# Shaping a minibinder against a LAGLIDADG homing endonuclease

The target is a LAGLIDADG homing endonuclease from Bacillaceae, a member of a family of DNA-cutting enzymes. The site of interest spans helices and neighbouring loops, and mixes aromatic, aliphatic and charged side chains.

Target sequence: MFLTYEDLSTIFSDIMGTKEFDLDYQTVSLKADLYQPKGLYIPVDSTSCDLQQAIANGAVGVVWEKGRAIPKYTPNHFPVFYTDDPARAVKEVFLAYRAKISGKKMAKKDKTNFLFLDEKLLKEFYETYDNAVIAAKFNKLIEQFREEKE

The starting minibinder, 68 residues long: SSPAMRRALREAARLFRELRRESPPDRDGEIEFVFEFILVLAGLLMAGALTPRQFLRAVRQLIREARQ

Predicted structure:
């Protein structure tokens, strides 16, 4: 069971592009440079926003901040979900999806993949790793995703 | 990176470790949800969309709700 265009239409009220209520979103990404097949791209940092790259990597919809001009190269049919707070939108989309699949047993290939910092840690968590090991990997992973531009 | 960000990330990891250690196996689905959501919040922190204080507040609230 995937996140769908219909699910997003209940979260967002300001939507442009073609209405495809049955469109499945197989990935959700905050970054443009990740492979994101059938993806929902949610740029939360305007300095790293690159819609063209996200589309090239497989995005089939975008959550876009109101008041920013969307690039003119954006296909007319491309779904655009407008928000006044992209960070809140990430949380709302994640929570709505988790509520949708709550209590359902599904194969990983049948779930929307939120491209998290390290999906490997999530798999290891379910395969009986020690709590201390998981916490250490979590801390190391977060340190790795800290931007090194300072 | 700021020292405050590093401290917030370490504290979040500590809080999750405590929750997982305290949780019986039949709560693994809830613990997965908590871990996934903390990773989403950490992504927002690293992208500059949350301050360290906002991040920790959200993590602490999430952990409290999971303990209920």
């Amino acid at each position: 069971m995937f996140l769908t265009y219909e699910d997003l239409s209940t979260i967002f009220s300001d939507i442009m592009g073609t209405k495809e209520f049955d469109l499945d979103y197989q990935t959700v990404s905050l970054k443009a440079d990740l492979y994101q097949p059938k993806g929902l791209y949610i740029p939360v940092d305007s300095t790293s926003c690159d819609l063209q790259q996200a589309i090239a990597n497989g995005a089939v919809g975008v959550v876009w901040e109101k008041g920013r001009a969307i690039p003119k190269y954006t296909p007319n049919h491309f779904p655009v979900f407008y928000t006044d707070d992209p960070a809140r939108a990430v949380k709302e989309v994640f929570l709505a999806y988790r509520a949708k699949i709550s209590g359902k047993k599904m194969a990983k290939k049948d779930k929307t993949n939120f491209l998290f910092l390290d999906e490997k840690l999530l798999k290891e968590f379910y395969e009986t790793y020690d709590n201390a090991v998981i916490a250490a990997k979590f801390n190391k992973l977060i340190e790795q995703f800290r931007e090194e531009k300072e | 990176s700021s020292p405050a960000m590093r401290r917030a990330l370490r504290e979040a990891a500590r809080l999750f470790r405590e929750l997982r250690r305290e949780s019986p196996p039949d709560r693994d689905g809830e613990i997965e949800f908590v871990f996934e959501f903390i990773l989403v919040l950490a992504g927002l922190l690293m992208a500059g969309a949350l301050t360290p204080r906002q991040f920790l507040r959200a993590v602490r609230q999430l952990i409290r709700e999971a303990r209920q």

All structures and binding effects described here are inferred by computation, not observed in experiments. Each mutant is built on the best design so far, the incumbent, and replaces it only by ranking higher. The starting design, which cannot be placed on the target with confidence, is the first incumbent. Target residues are identified as such, and all others belong to the binder.

## 1. What does p.Phe37Thr do?

The mutant ranks lower than the starting design, which stays. Threonine replaces a large aromatic ring on helix 2 with a small polar group. Neither version docks convincingly, so there are no contacts to explain the difference.

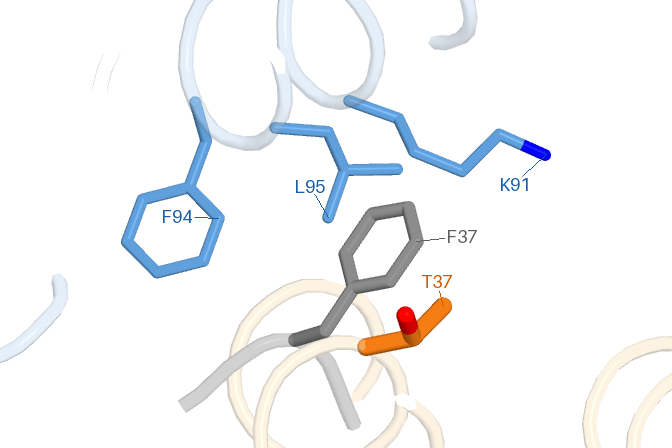
Close-up of p.Phe37Thr, with the old side chain gray, the new one orange, and target Lys91, Phe94 and Leu95 blue. The close-ups each come from a single predicted structure, whose polar contacts are dashed; a bond that most other predictions lack is treated as absent in the text.

## 2. How does p.Asp28Glu/p.Ala58Glu fare?

It ranks far higher and becomes the incumbent. The binder now has a credible pose, in which Glu58 on helix 3 forms a salt bridge with target Lys91, while Glu28 on helix 2 makes no lasting contact. Glutamate has the reach and negative charge that alanine lacks, so the bridge plausibly helps locate the binder, although this pair does not separate the two mutations.

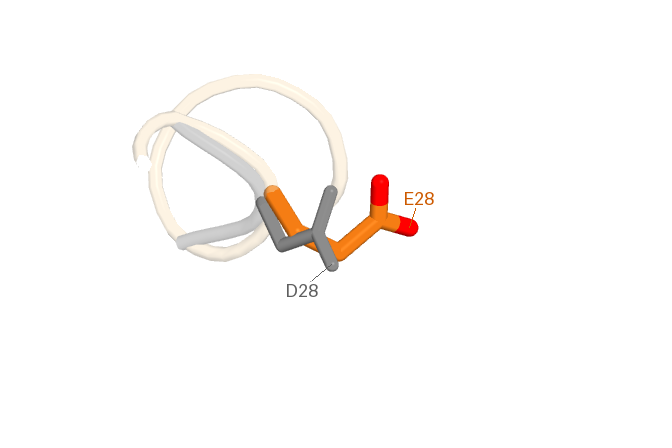
The p.Asp28Glu site, with the old binder laid onto the new pose and no target residue near enough to draw.

## 3. What comes of p.Leu39Trp/p.Ala47Lys?

The rank is about the same, so neither helix 2 mutation is kept. Leu39 rests against target Phe138, and the larger tryptophan also reaches target Leu117, Leu122 and Leu141. Where Ala47 only grazes the surface, lysine lies against target Leu30 and Val44, pairs with target Asp45, and makes hydrogen bonds to target Ser48 and, through the backbone, Lys149. The pose shifts, and the richer contacts bring no net gain.

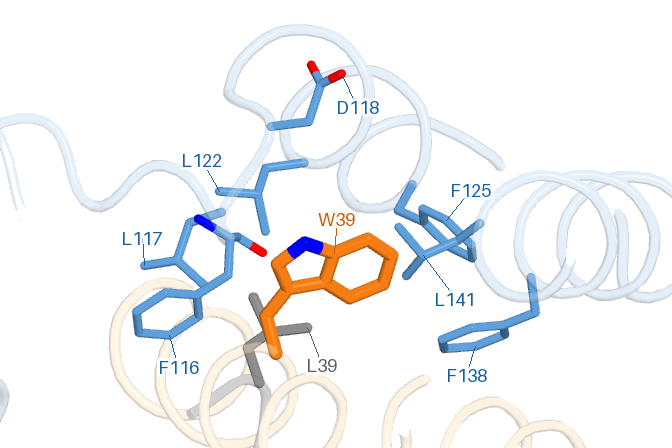
p.Leu39Trp among target Phe116, Leu117, Asp118, Leu122, Phe125, Phe138 and Leu141.

## 4. What happens with p.Arg20Glu?

This charge reversal on helix 1 ranks higher and is carried forward. Arg20 has no stable partner, whereas Glu20 sits against target Val133. The binder also shifts: Ala13 meets target Phe125 and Tyr129, Glu32 forms a salt bridge with target Lys140, and Glu36 leaves target Phe94. The benefit may owe more to this repositioning than to the glutamate's own contact.

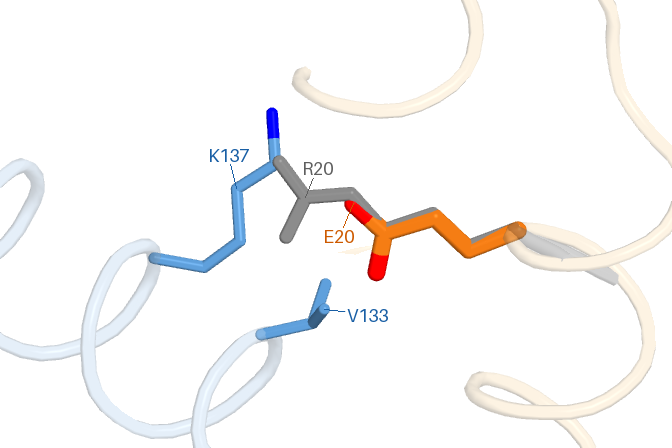
p.Arg20Glu near target Val133 and Lys137, with the old binder laid onto the new pose.

## 5. Where does p.Leu39Gln rank?

It ranks roughly level with the incumbent and is set aside. Leucine's contacts with target Leu122 and Phe125 give way to glutamine's with target Leu117. Val40 loses that same leucine, while Phe33 and Glu36 gain target Phe94. Position 39 apparently tolerates a polar side chain despite its greasy neighbours.

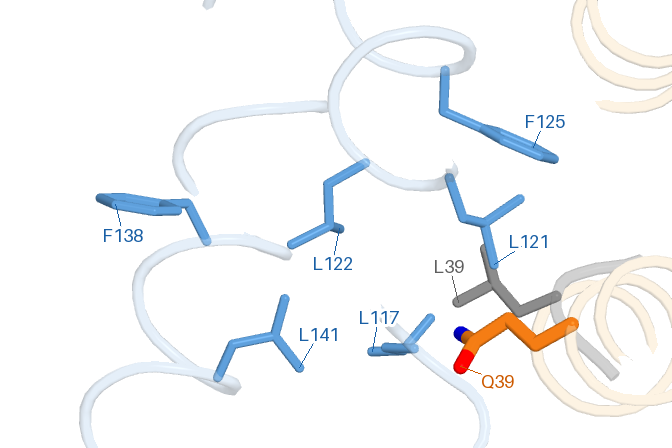
p.Leu39Gln beside target Leu117, Leu121, Leu122, Phe125, Phe138 and Leu141.

## 6. What is the effect of p.Leu9Ile/p.Ile31Val/p.Phe37Tyr?

The rank hardly moves, and the incumbent stays. Ile9 on helix 1 keeps leucine's contact with target Phe125, and position 31 on helix 2 remains unengaged. Tyr37 lies against target Lys91, Phe94 and Leu95 just as phenylalanine does, as suits a swap that preserves the ring. The bridge from Glu32 to target Lys140 disappears at no evident cost.

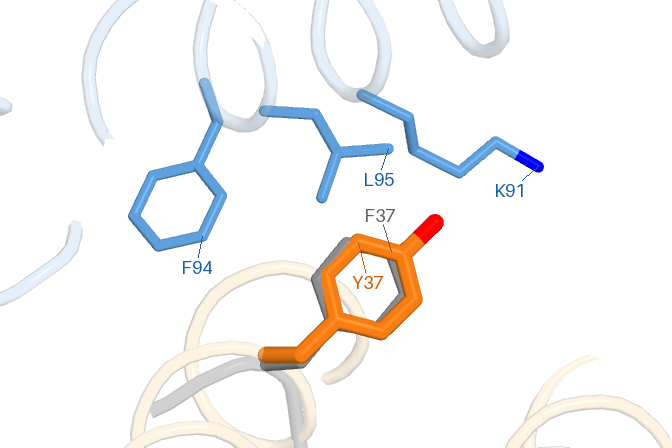
p.Phe37Tyr with target Lys91, Phe94 and Leu95.

## 7. How does p.Glu11Asp/p.Leu39Val compare?

This mutant ranks lower and is dropped. Position 11 on helix 1 has no steady partner either way, and Val39 trades target Leu122 and Phe125 for Leu117. Glutamine makes the same trade harmlessly, so the contacts do not explain the fall. Aspartate and valine both favor helices less than the residues they replace, which may matter.

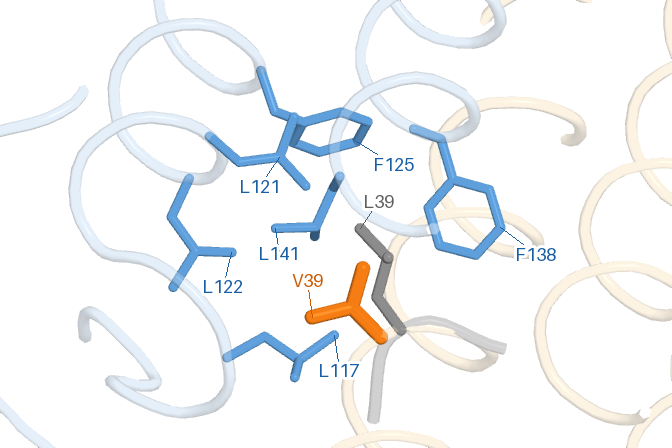
p.Leu39Val amid target Leu117, Leu121, Leu122, Phe125, Phe138 and Leu141.

## 8. What does p.Arg17Ser change?

The rank is essentially unchanged, and arginine stays. Arg17 on helix 1 leans on target Asn131, while the much shorter serine holds no contact. That interaction therefore seems to contribute little.

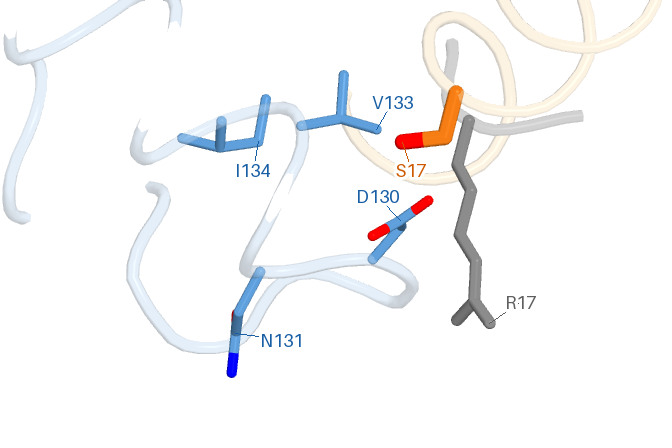
p.Arg17Ser near target Asp130, Asn131, Val133 and Ile134.

## 9. Where does p.Ile31Val/p.Leu39Gln land?

It lands about even with the incumbent and is not adopted. Position 31 again has no partner, and Gln39 only brushes target Phe116 and Leu117 in place of leucine's packing against target Leu122 and Phe125. Elsewhere, Leu44 gains target Val44 and Ala13 loses target Tyr129, among other exchanges. Close packing at position 39 looks dispensable.

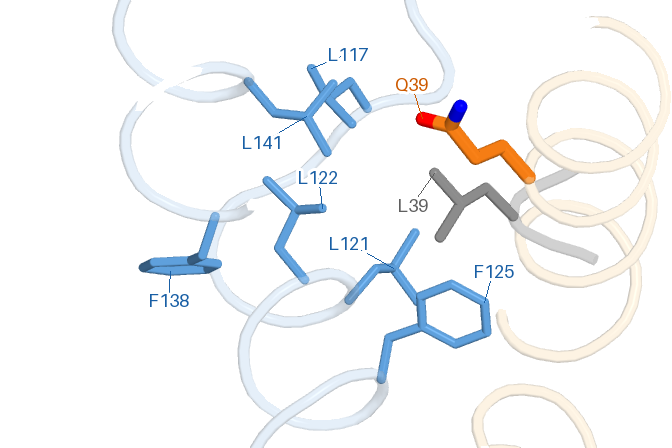
p.Leu39Gln in the double mutant, with target Leu117, Leu121, Leu122, Phe125, Phe138 and Leu141.

## 10. What follows from p.Phe35Tyr?

Adding this hydroxyl on helix 2 gives a design that ranks lower, so phenylalanine stays. Phe35 nestles among target Ile134, Lys137, Phe138 and Leu141. Tyrosine keeps target Phe138 but otherwise moves to target Leu122 and Tyr126, and Glu32 loses its salt bridge. In this pose, the largely nonpolar niche may be a poor home for a hydroxyl that needs a hydrogen-bond partner.

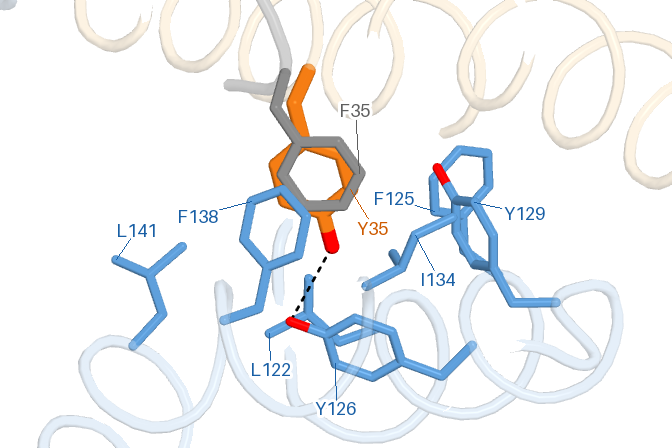
p.Phe35Tyr among target Leu122, Phe125, Tyr126, Tyr129, Ile134, Phe138 and Leu141.

## 11. How does p.Glu58Phe fare?

It ranks far lower and is discarded. Phenylalanine cannot reproduce the salt bridge from Glu58 to target Lys91, and the binder no longer has a reliable pose. This single mutation supports the idea that the charge pair anchors the interface, though the bulky ring could also do harm of its own.

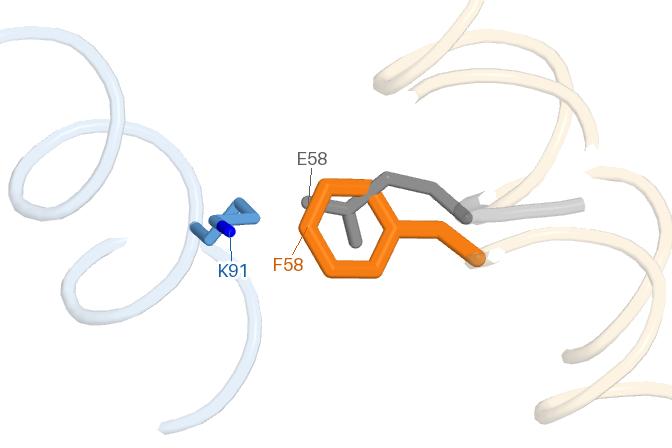
p.Glu58Phe shown with target Lys91.

## 12. What comes of p.Gly29Glu/p.Phe37Tyr/p.Leu39Gln?

The combination ranks higher, and all three helix 2 mutations enter the incumbent. Unlike the unengaged glycine, Glu29 hydrogen-bonds to the backbone of target Gly103. Tyr37 retains target Phe94 but gives up target Lys91 and Leu95, and Gln39 moves to target Leu117. Phe33 and Glu36 also settle against target Phe94.

Because Tyr37 and Gln39 appear in earlier level-ranking mutants, Glu29 is a tempting explanation, offering both a new bond and a better helix former. It is not tested alone, however.

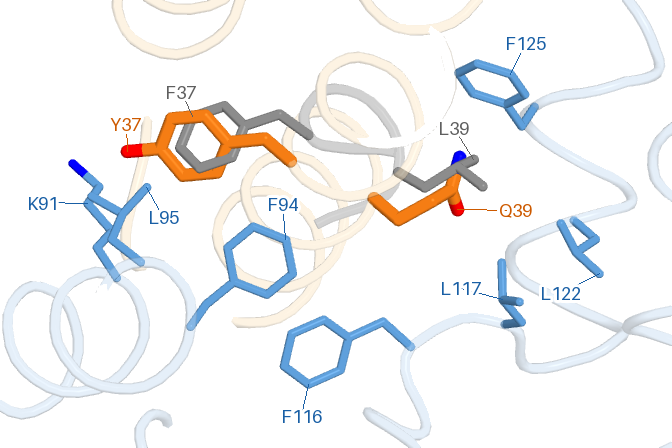
p.Leu39Gln and p.Phe37Tyr with target Lys91, Phe94, Leu95, Phe116, Leu117, Leu122 and Phe125.

## 13. What happens with p.Ala13Leu/p.Leu41Arg/p.Leu44Glu?

The design ranks far lower and is rejected. In the incumbent, Ala13 touches target Phe125 and Tyr129, Leu41 grazes target Lys91, and Leu44 sits among target Val44, Ala87, Val90 and Lys91. The mutant has no trustworthy pose. Putting a charge into Leu44's mostly hydrophobic seat is a likely culprit, but either of the other mutations could share the blame.

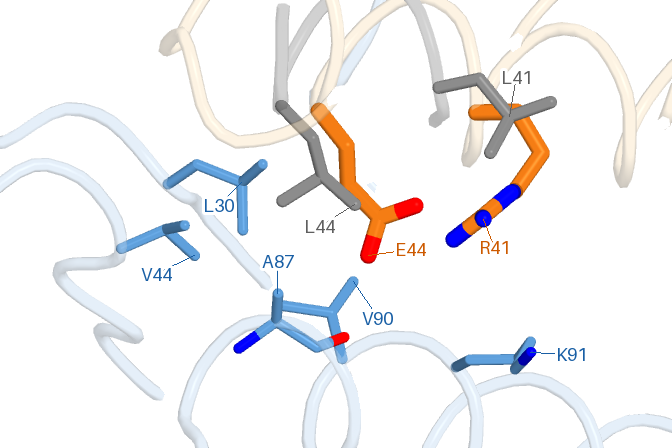
p.Leu44Glu and p.Leu41Arg with target Leu30, Val44, Ala87, Val90 and Lys91.

## 14. Where does p.Ala13Arg/p.Glu58Ala rank?

It ranks far lower than the incumbent, which remains. Arg13 loses target Tyr129 but stays against target Phe125 and hydrogen-bonds to the backbone of target Glu124 and Phe125. Ala58, short and uncharged, forfeits the bridge to target Lys91. That loss fits the earlier results at position 58, although a penalty from arginine cannot be excluded.

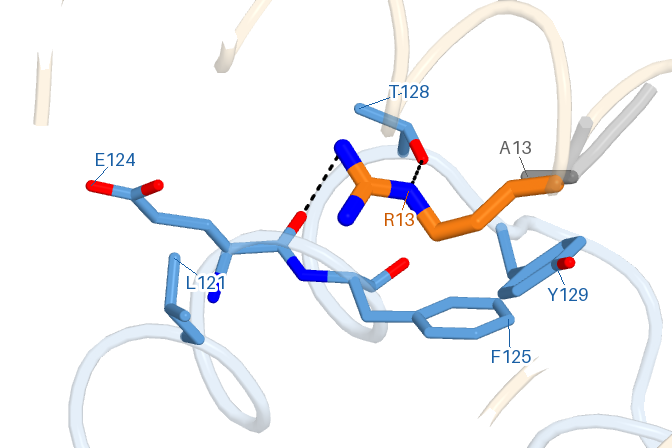
p.Ala13Arg beside target Leu121, Glu124, Phe125, Thr128 and Tyr129.

## 15. What does p.Ile38Trp/p.Val40Ile do?

With both helix 2 side chains enlarged, the mutant ranks far lower and is dropped. Trp38 keeps isoleucine's contact with target Phe125, and Ile40 adds target Phe114 to valine's partners, target Phe94 and Phe116. Meanwhile Phe35 loses target Phe125, and Ala49 replaces Ala47 against target Val44. Crowding is possible, but these modest changes do not account for so large a fall.

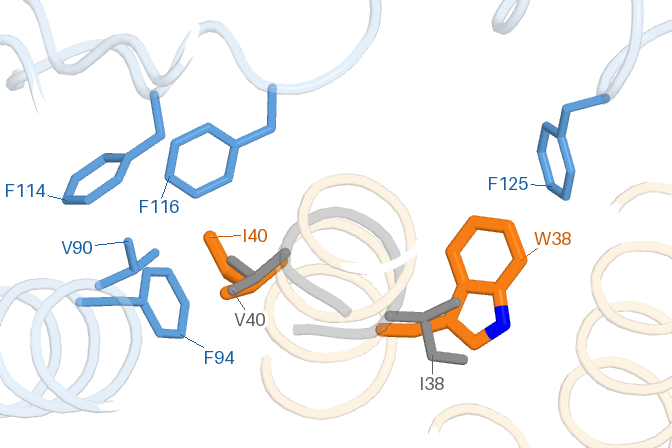
p.Val40Ile and p.Ile38Trp with target Val90, Phe94, Phe114, Phe116 and Phe125.

## 16. How does p.Leu9Ile/p.Ala13Phe compare?

This helix 1 pair ranks higher and takes over as incumbent. Ile9 packs against target Phe125, which Leu9 only skims, and Phe13 spreads across target Leu117, Phe125 and Tyr126, leaving target Tyr129. As the pose shifts, Arg10 gains a salt bridge with target Glu124, Ala42 meets target Leu117, and Glu20 loses a bridge to target Lys137.

An aromatic ring plausibly covers this hydrophobic patch better than a methyl group can, though its effect is not separated from that of Ile9.

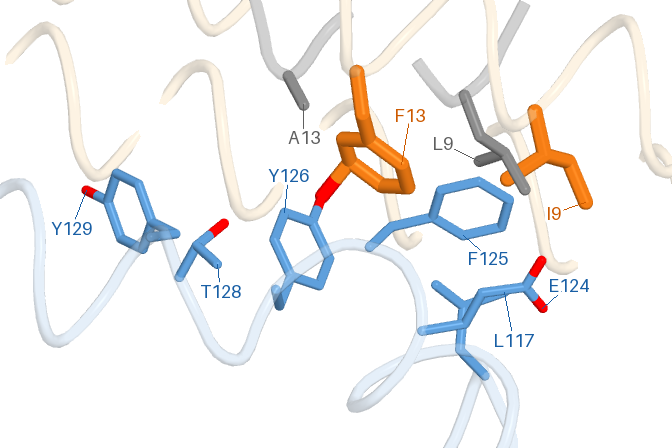
p.Ala13Phe and p.Leu9Ile with target Leu117, Glu124, Phe125, Tyr126, Thr128 and Tyr129.

## 17. What does p.Phe35Tyr do on this incumbent?

Here it ranks about the same and is not kept. Either ring rests on target Tyr126. Position 35 has left the niche it occupies in the incumbent that mutant 10 challenges, which may be why the hydroxyl is now tolerated. A mutation's cost can depend on the pose around it.

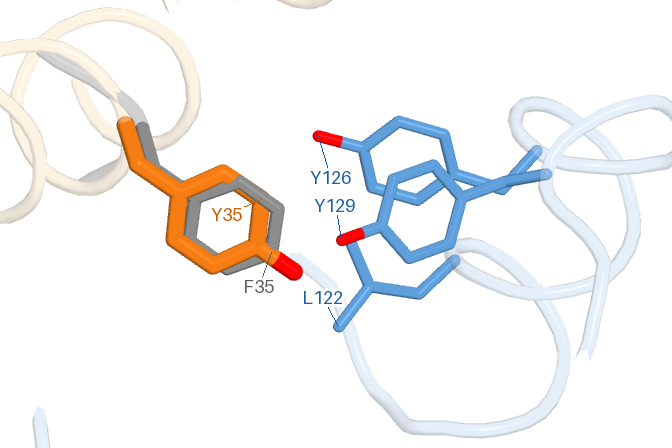
p.Phe35Tyr beside target Leu122, Tyr126 and Tyr129.

## 18. What is the effect of p.Glu28Gln/p.Phe33Tyr/p.Leu44His?

The mutant ranks far lower, leaving the incumbent in place. Beforehand, Glu28 has no steady partner, Phe33 lies against target Phe94, Leu95 and Arg98, and Leu44 against target Ala87, Val90 and Lys91. Afterwards, no dependable pose emerges. As in mutant 13, a polar replacement for Leu44 accompanies the collapse, which suggests a need for hydrophobicity there without isolating it.

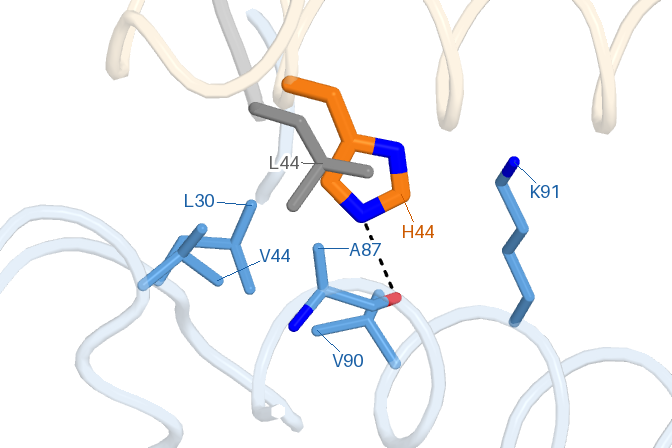
p.Leu44His with target Leu30, Val44, Ala87, Val90 and Lys91.

## 19. Where does p.Arg17Pro/p.Met46Trp land?

It ranks far lower and is discarded. Both original residues make only glancing contact. Pro17 now meets target Ile134, and Trp46 on helix 2 reaches target Lys31, Leu34, Phe116, Leu117 and Asp118. But the pose shifts, and Phe13 abandons target Leu117, Phe125 and Tyr126 for target Phe138. Proline may distort helix 1, or tryptophan may push the binder out of position.

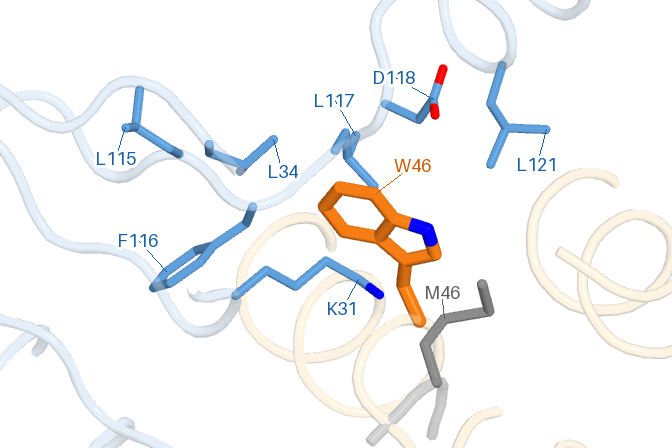
p.Met46Trp among target Lys31, Leu34, Leu115, Phe116, Leu117, Asp118 and Leu121.

## What this target wants from a binder

The best design overall is mutant 16, which ranks far higher than the start and has a confidently predicted interface. It carries p.Leu9Ile/p.Ala13Phe/p.Arg20Glu/p.Asp28Glu/p.Gly29Glu/p.Phe37Tyr/p.Leu39Gln/p.Ala58Glu.

Its sequence: SSPAMRRAIREAFRLFRELERESPPDREEEIEFVFEYIQVLAGLLMAGALTPRQFLREVRQLIREARQ

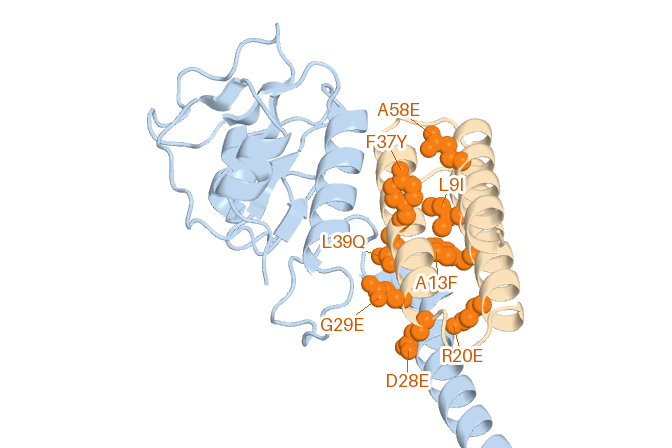
The whole final complex, with the target pale blue, the binder pale orange, and side chains that differ from the start as orange spheres.

The predictions favor hydrophobic coverage of two patches. On helix 1, aliphatic Ile9 and aromatic Phe13 cover the area around target Phe125. On helix 2, the rings of Phe33 and Tyr37 join compact Val40 around target Phe94, while Leu44 sits against target Ala87, Val90 and Lys91. Small Ala42 and Ala47 fit against target Leu117 and Val44, respectively.

They also favor complementary charges around those patches. The best supported is Glu58, paired with target Lys91. Arg6 and Arg10 pair with target Glu124, Glu36 pairs with target Arg98, and Glu29 hydrogen-bonds to target Ser102 and Gly103. Position 39 is more forgiving, accepting leucine or glutamine.

Above all, the predictions argue against removing the acid at position 58. With less certainty, because the mutations come in groups, they disfavor polar residues at 44, added bulk at 38 and 40 together, and proline at 17 combined with tryptophan at 46. Extra contacts seem worth pursuing only when they preserve the hydrophobic packing and the salt bridge to target Lys91.